Researcher: The target is the bacterial XisI protein: MDKLNQYQTIIQDLLLEHAKTKPAYGDIEVDVSFDAERHHYQIWHTGWLQKRWVHHCPMHFTIRNNKIWLLANSTEYDLAQELVEQGVPKQDIVLGFHPSYMRELSDYAVG

The starting nanobody, numbered sequentially along its chain: QVQLQESGGGLVQPGGSLRLSCIASGRTFSISIMGWFRQVPGKERTFVSGIDVNTGITYYVNSVKGRFTISRDRAKNTVYLQMNSLKPEDTAVYYCAALRRGSDFEYWGQGTQVTVSS

Co-folded model of the target and the binder:
Amino acid sequence: MDKLNQYQTIIQDLLLEHAKTKPAYGDIEVDVSFDAERHHYQIWHTGWLQKRWVHHCPMHFTIRNNKIWLLANSTEYDLAQELVEQGVPKQDIVLGFHPSYMRELSDYAVG
Amino acid sequence: QVQLQESGGGLVQPGGSLRLSCIASGRTFSISIMGWFRQVPGKERTFVSGIDVNTGITYYVNSVKGRFTISRDRAKNTVYLQMNSLKPEDTAVYYCAALRRGSDFEYWGQGTQVTVSS
Repeated sequence: MDKLNQYQTIIQDLLLEHAKTKPAYGDIEVDVSFDAERHHYQIWHTGWLQKRWVHHCPMHFTIRNNKIWLLANSTEYDLAQELVEQGVPKQDIVLGFHPSYMRELSDYAVG
Repeated sequence: QVQLQESGGGLVQPGGSLRLSCIASGRTFSISIMGWFRQVPGKERTFVSGIDVNTGITYYVNSVKGRFTISRDRAKNTVYLQMNSLKPEDTAVYYCAALRRGSDFEYWGQGTQVTVSS
């Protein structure tokens, strides 16, 4: 199986599983947004919580040079470890939202 | 908008232990990593250890791996640095620091002196 296709499948399945859980409060929709041509894979929360319009992306992956970049994680889940559990080597995972010197201190790839 | 307050520094003999604490207050919901830097007079602050306050993932520079342990108490918005097997070269002012997602470290405590001397 091609590495790019394997990683795309892993990311999509992971996000679809996470999308099954809706926020407990509010009228919040949970949607996935997959762009397989440009390799952006996102979960979005949109809707009303009391008097506030919610519009945010708690999870966002991209694929660059056969590595998975985690661009957003505003959740308590260790999404990088979830990728490892699905067979992605740590050297193919980049914590993109951290400065590069912090990435050098982790077991994951720098870029 | 975030206040950091350290405690726990002091004088200790080589081989000894100290535990540093850092309490965060204010708009803490945006903080991603809390951690510790240290500074020797005449030099710049250097990173020591950090923890992702949401996931619990820890970071250490090589010189402290195996001797220092960082941990968190999410309910108290507090981060701890357990420093064991202290050496004279660990002598420094230790600063608690925090960064938001997508930023470098931007919030700083006042610092606490750690002195390792016989």

Every structure and binding outcome here is predicted rather than measured.

The first round makes T55→I, I57→T and Y59→G in the binder's CDR2. T55 grazes target E76, Y77 and D78, and I57 rests against D78. Y59 hydrogen-bonds to target H98 and covers M102, L105 and S106. Should I prioritize this set?

Modeller: No, predicted binding falls, and the complex has no reliable pose. Removing Y59's ring probably costs a broad contact, though any of the mutations could contribute.

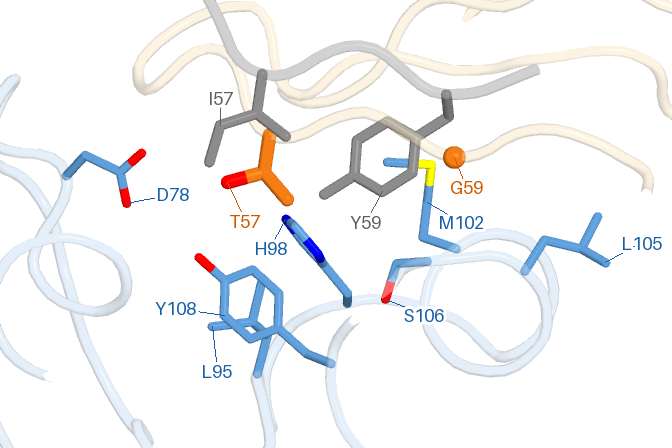
Y59→G and I57→T near target D78, H98, M102 and L105, with old side chains gray, new ones orange and target residues blue. These views use one predicted model apiece and draw its polar contacts as dashes; the discussion ignores those that don't recur across predictions.

Researcher: Would I57→K with D104→W be a step backward? I57 meets target D78, while D104 in CDR3 lies against target Y101 and hydrogen-bonds to it.

Modeller: Yes, modelled binding worsens and the docking becomes uncertain. Tryptophan cannot accept a hydrogen bond as aspartate does, which may matter, but lysine's part is unresolved.

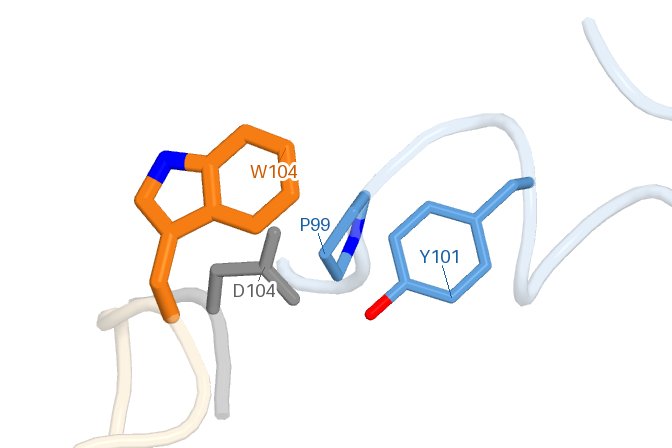
D104→W, overlaid on the earlier pose, near target P99 and Y101.

Researcher: S32 in CDR1 brushes target H98. In CDR3, R101 brushes target N73 and S74, and G102 brushes F97. What do S32→D, R101→K and G102→L do?

Modeller: Decline, by the prediction. No dependable pose emerges, and such light contacts don't identify a cause.

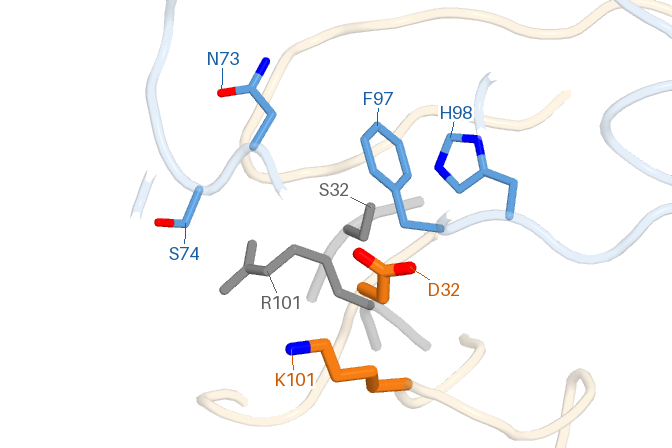
R101→K and S32→D near target N73, S74, F97 and H98.

Researcher: Should I prioritize D104→N, changing only the hydrogen-bond partner of target Y101?

Modeller: No, expected binding drops and the binder's placement is unclear. Asparagine is nearly the same size, so the charge probably matters: a carboxylate accepts a tyrosine's hydrogen bond more strongly.

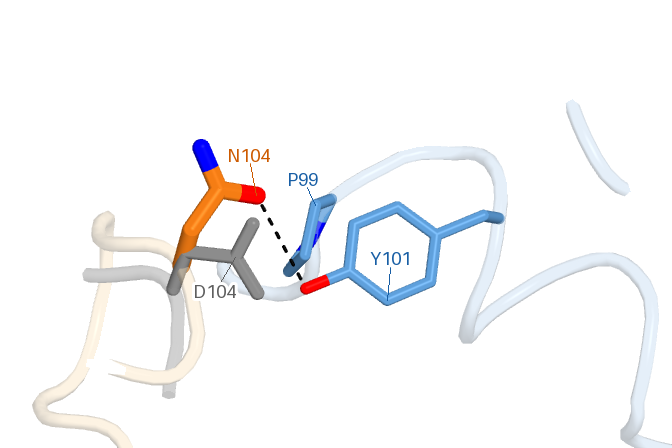
D104→N near target P99 and Y101.

Researcher: I33 in CDR1 sits against target H98. Would I33→R set us back?

Modeller: Yes, predicted binding worsens sharply, with no trustworthy pose. A long, charged side chain probably fits poorly beside target F97, H98 and M102.

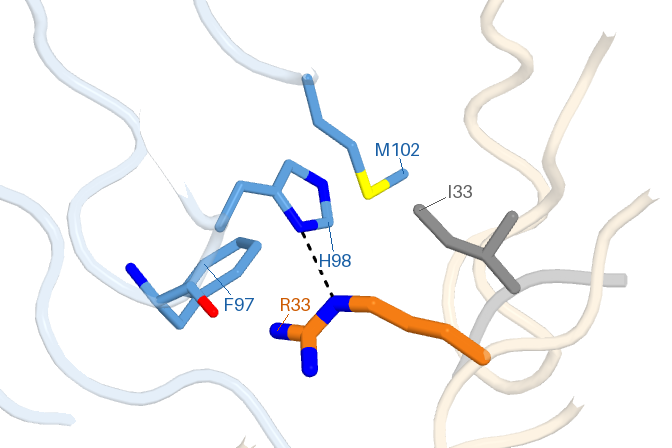
I33→R near target F97, H98 and M102.

Researcher: S103 in CDR3 just reaches target P99. A verdict on S103→L?

Modeller: Decline, as modelled, and the pose is uncertain. The slight contact explains little; perhaps the loop cannot accommodate leucine's bulk.

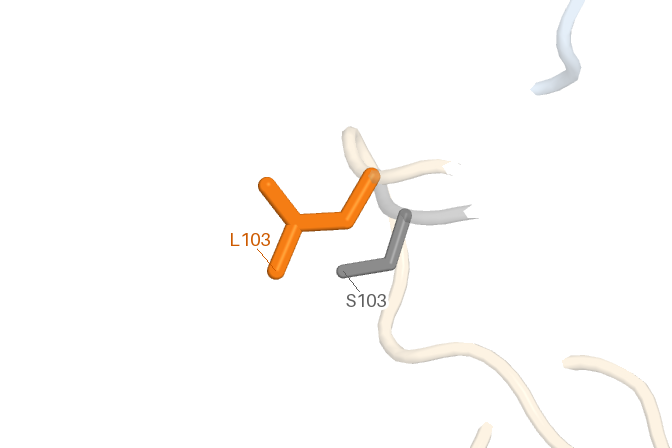
S103→L, with no target residue close enough to draw.

Researcher: Should I prioritize T55→A, I57→L and Y59→R? The first two positions lie by target D78, and Y59 spans target H98, M102, L105 and S106.

Modeller: No, computed binding falls, without a settled pose. Both sets replacing Y59 fare worse, suggesting its ring matters, but neither isolates it.

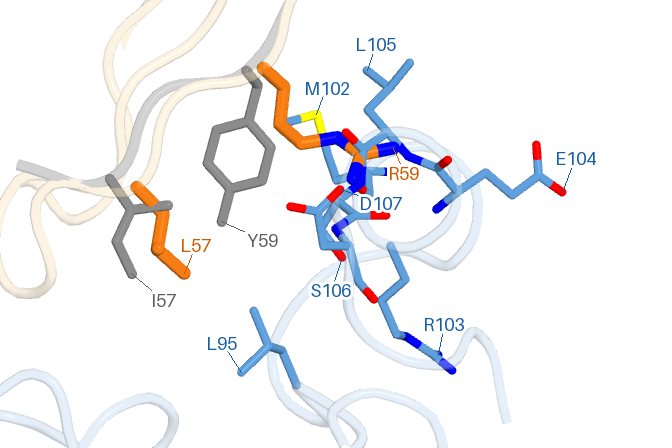
Y59→R and I57→L, overlaid on the earlier pose, near target L95, M102, L105 and S106.

Researcher: Would G102→L alone be a step backward? The glycine skims target F97.

Modeller: Yes, predicted binding weakens and the arrangement is unresolved. The loop may need glycine's flexibility or small size. This mutation could also account for the third round's decline.

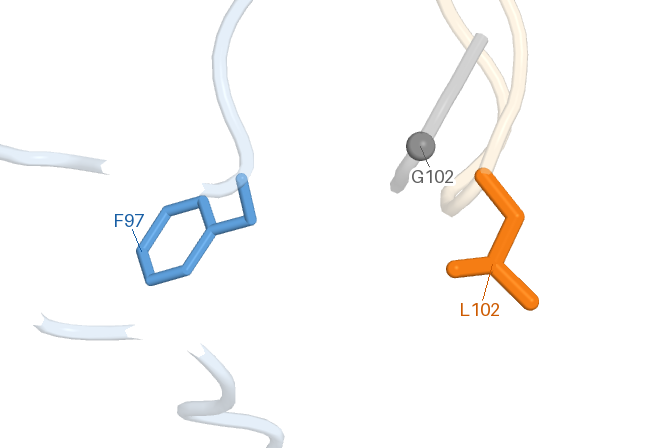
G102→L near target F97.

Researcher: A verdict on S32→N, R101→Q and S103→G? S32 lightly contacts target H98, R101 target N73 and S74, and S103 target P99.

Modeller: Improvement, in the prediction, so this becomes the running best. N32 hydrogen-bonds to target H98. Q101 bonds to the backbone of target N73 and leans on F97, while G103 still grazes target P99. The amides seem to turn glancing contacts into specific ones, though the three mutations share the credit.

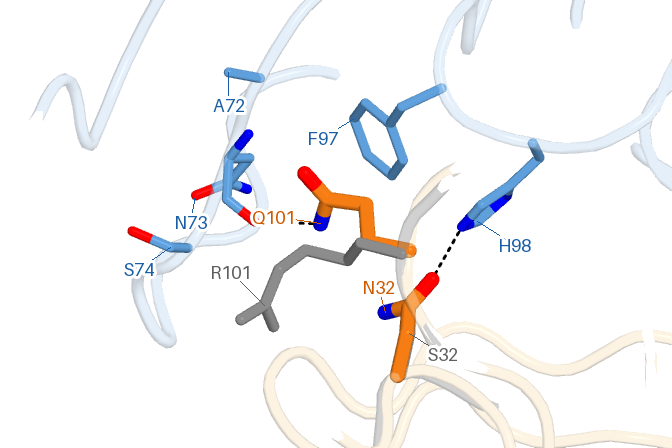
R101→Q and S32→N near target N73, S74, F97 and H98.

Researcher: In that design, CDR2's N54 brushes target T75 and E76, and T55 rests on target D78. Should I prioritize N54→T with T55→I?

Modeller: No particular reason; predicted binding is about unchanged, so the running best stays. T54 meets target E76 and I55 keeps D78, but binder I57 loses D78. The gain and loss may cancel.

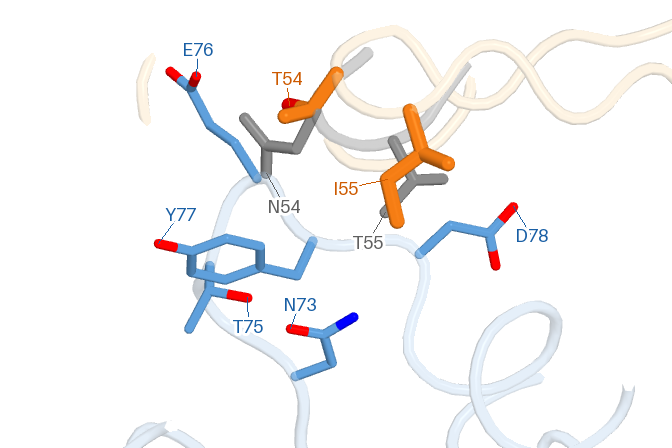
T55→I and N54→T near target T75, E76, Y77 and D78.

Researcher: Would D52→T, G103→A and D104→H be a step backward? D52 in CDR2 grazes target H98, G103 grazes target P99, and D104 bonds to target Y101.

Modeller: Yes, modelled binding worsens. T52 and A103 make only faint contacts, H104 has no lasting partner, and Q101 leaves target F97. Binder F47, N54 and T55 gain contacts, apparently too little to compensate. The lost bond to target Y101 is a plausible cause.

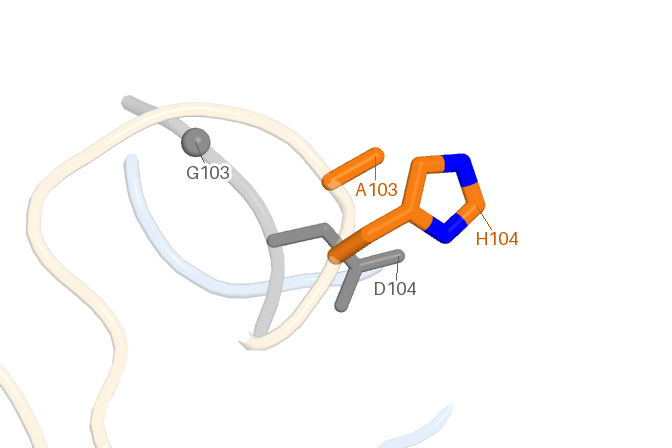
G103→A and D104→H, with the old binder overlaid on the new pose and no target residue close enough to draw.

Researcher: A verdict on D104→R alone, again at the partner of target Y101?

Modeller: Decline is the prediction. Arginine finds no stable contact. Like the asparagine result, this suggests the site favors a negatively charged acceptor.

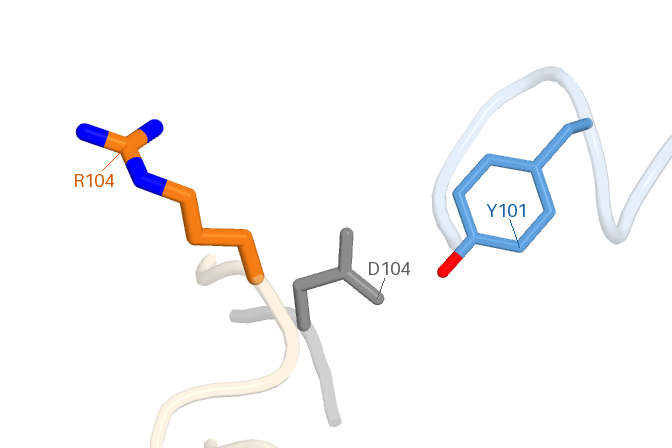
D104→R near target Y101.

Researcher: Should I prioritize N32→T, I33→Q and T55→L? N32 bonds to target H98, I33 nestles against target H98 and M102, and T55 meets target D78.

Modeller: No, expected binding falls steeply and no clear pose remains. Both large drops put a polar residue at binder position 33, hinting that it needs a hydrophobic one, though the other mutations may contribute here.

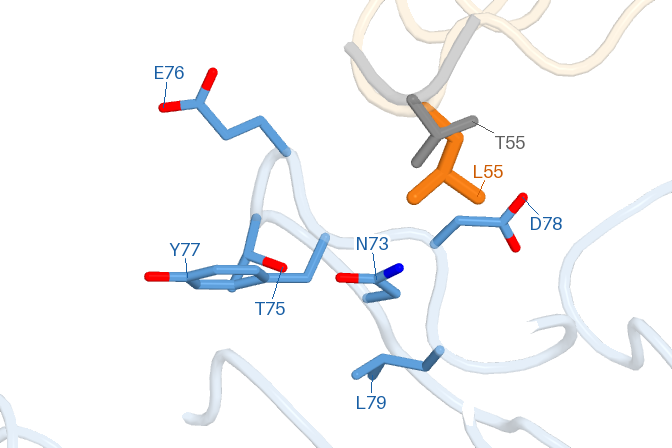
T55→L, overlaid on the earlier pose, near target E76, Y77 and D78.

Researcher: Would N32→S with I57→R set us back? N32 bonds to target H98, and I57 lies against target D78.

Modeller: No, the prediction is more like standing still, and we keep the running best. R57 forms a salt bridge with target D78 and both touches and hydrogen-bonds to target Y108. S32 only grazes target H98, so that lost bond may offset the gains.

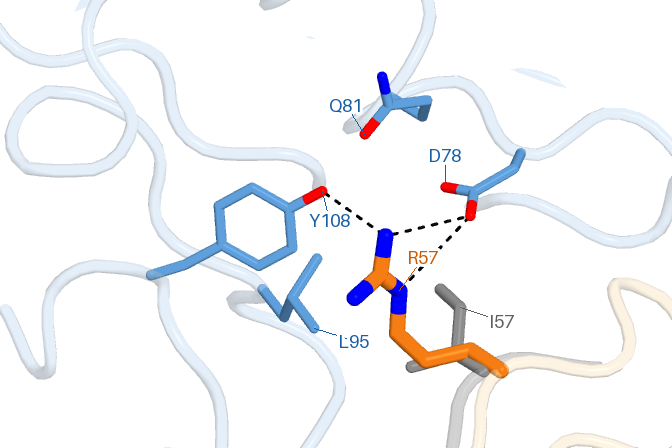
I57→R near target D78, Q81, L95 and Y108.

Researcher: A verdict on N54→I, where asparagine brushes target T75 and E76?

Modeller: Decline, as computed. I54 presses against target E76, while I57 loses target D78. A nonpolar side chain may suit this acidic loop poorly at position 54.

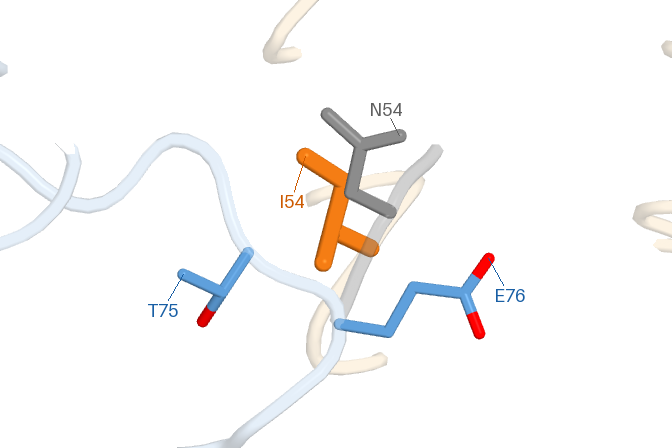
N54→I near target T75 and E76.

Researcher: T55 rests on target D78. Should I prioritize T55→V?

Modeller: Yes, predicted binding rises greatly, giving a new running best. V55 keeps target D78, framework F37 and F47 reach target Y101, and G103 makes a backbone-to-backbone hydrogen bond with target F97. I57 loses target D78, and Q101 loses target F97. Valine swaps a hydroxyl for a methyl, so the local contact hardly explains the gain; the binder may settle differently overall.

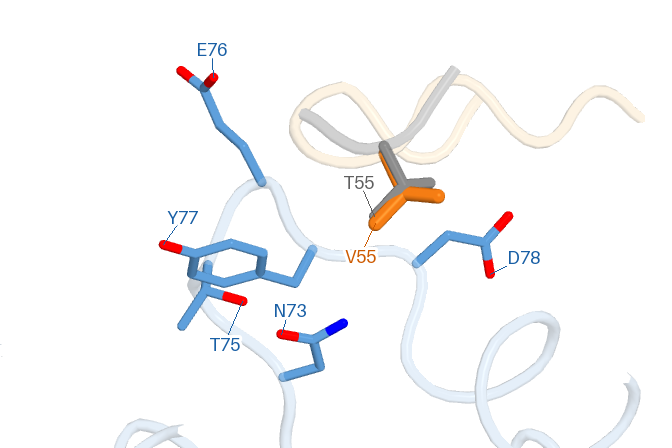
T55→V near target N73, E76, Y77 and D78.

Researcher: Would D52→E with V55→T be a step backward? D52 now touches and hydrogen-bonds to target H98, and V55 meets target D78.

Modeller: No, a predicted step forward, and it becomes the running best. E52 keeps the H98 bond and also reaches target F97, as does I33. T55 shifts to target E76, and N32 and N54 bond to the backbones of target N73 and S74, respectively. Y59 loses its bond to target H98 and its contact with S106.

With threonine restored, only E52 separates this design from the ninth round's, so glutamate's extra reach probably helps. Valine alongside E52 is untested.

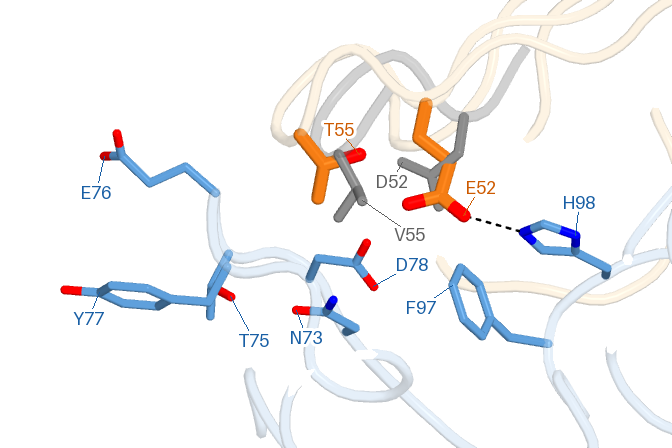
V55→T and D52→E near target E76, D78, F97 and H98.

Researcher: A verdict on N32→G, where asparagine now bonds to the backbone of target N73?

Modeller: Decline, in the model. Glycine holds no steady contact and E52 slips off target F97, although binder R74 gains a salt bridge with target E76. The amide probably helps anchor CDR1.

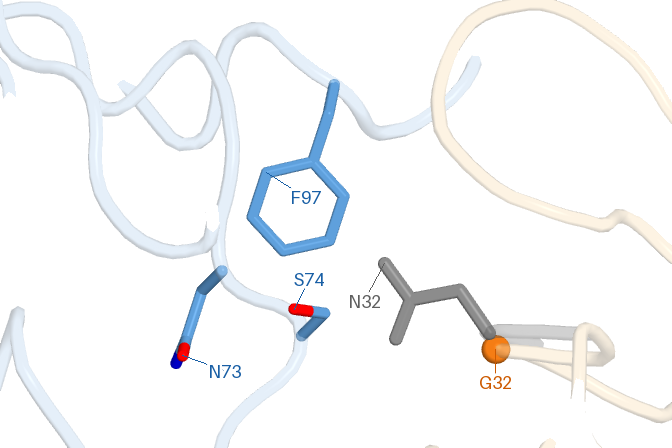
N32→G near target N73, S74 and F97.

Researcher: L99 in CDR3 skims target P99. Should I prioritize L99→I?

Modeller: No particular reason; predicted binding is much the same. I99 sits more snugly against target P99, Y59 regains target S106, and R74 pairs with target E76. These extra contacts bring no clear benefit, so the running best stays.

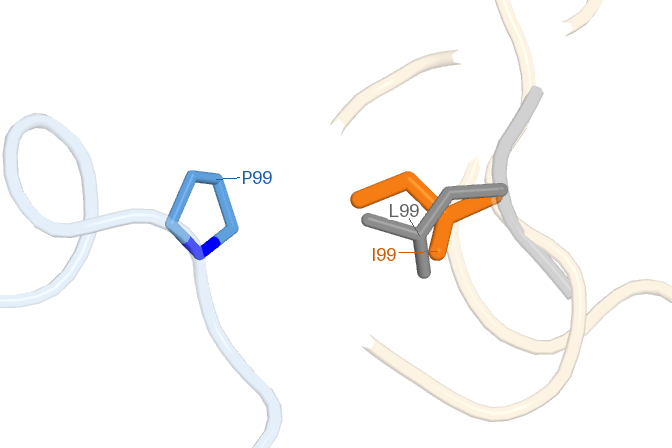
L99→I near target P99.

Researcher: Which design comes out best overall?

Modeller: The one carrying S32→N, D52→E, R101→Q and S103→G. It is predicted to bind far better than the start, with a confidently modelled interface: QVQLQESGGGLVQPGGSLRLSCIASGRTFSINIMGWFRQVPGKERTFVSGIEVNTGITYYVNSVKGRFTISRDRAKNTVYLQMNSLKPEDTAVYYCAALRQGGDFEYWGQGTQVTVSS

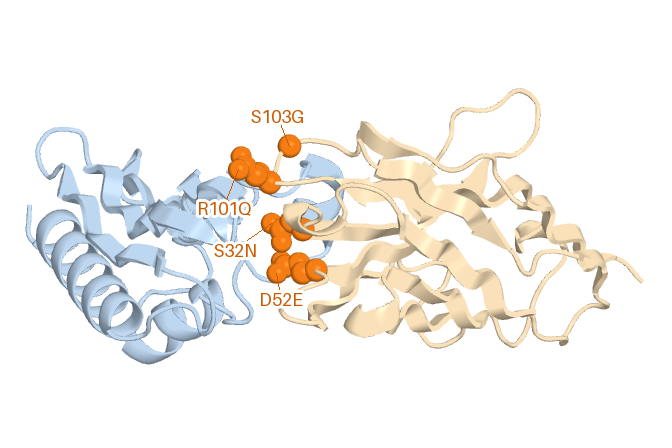
The final complex, with the target pale blue, the binder pale orange and side chains differing from the start as orange spheres.

Researcher: What does this target want from a binder?

Modeller: The predictions favor hydrophobic and aromatic cover over target F97, H98, Y101, M102 and L105, supplied by binder I33, F37, F47, Y59 and F105. Two acids add hydrogen bonds: E52 to target H98 and D104 to target Y101. Binder N32 and N54 offer amides to the backbone of target N73 and S74, while G103 bonds to target F97's backbone. Near target E76 and D78, compact threonine or valine suits binder position 55.

They argue against replacing binder D104, putting arginine at 33, stripping the side chain from 32, or placing isoleucine at 54 or leucine at 102 or 103. More tentatively, they favor keeping Y59 and avoiding any polar residue at 33.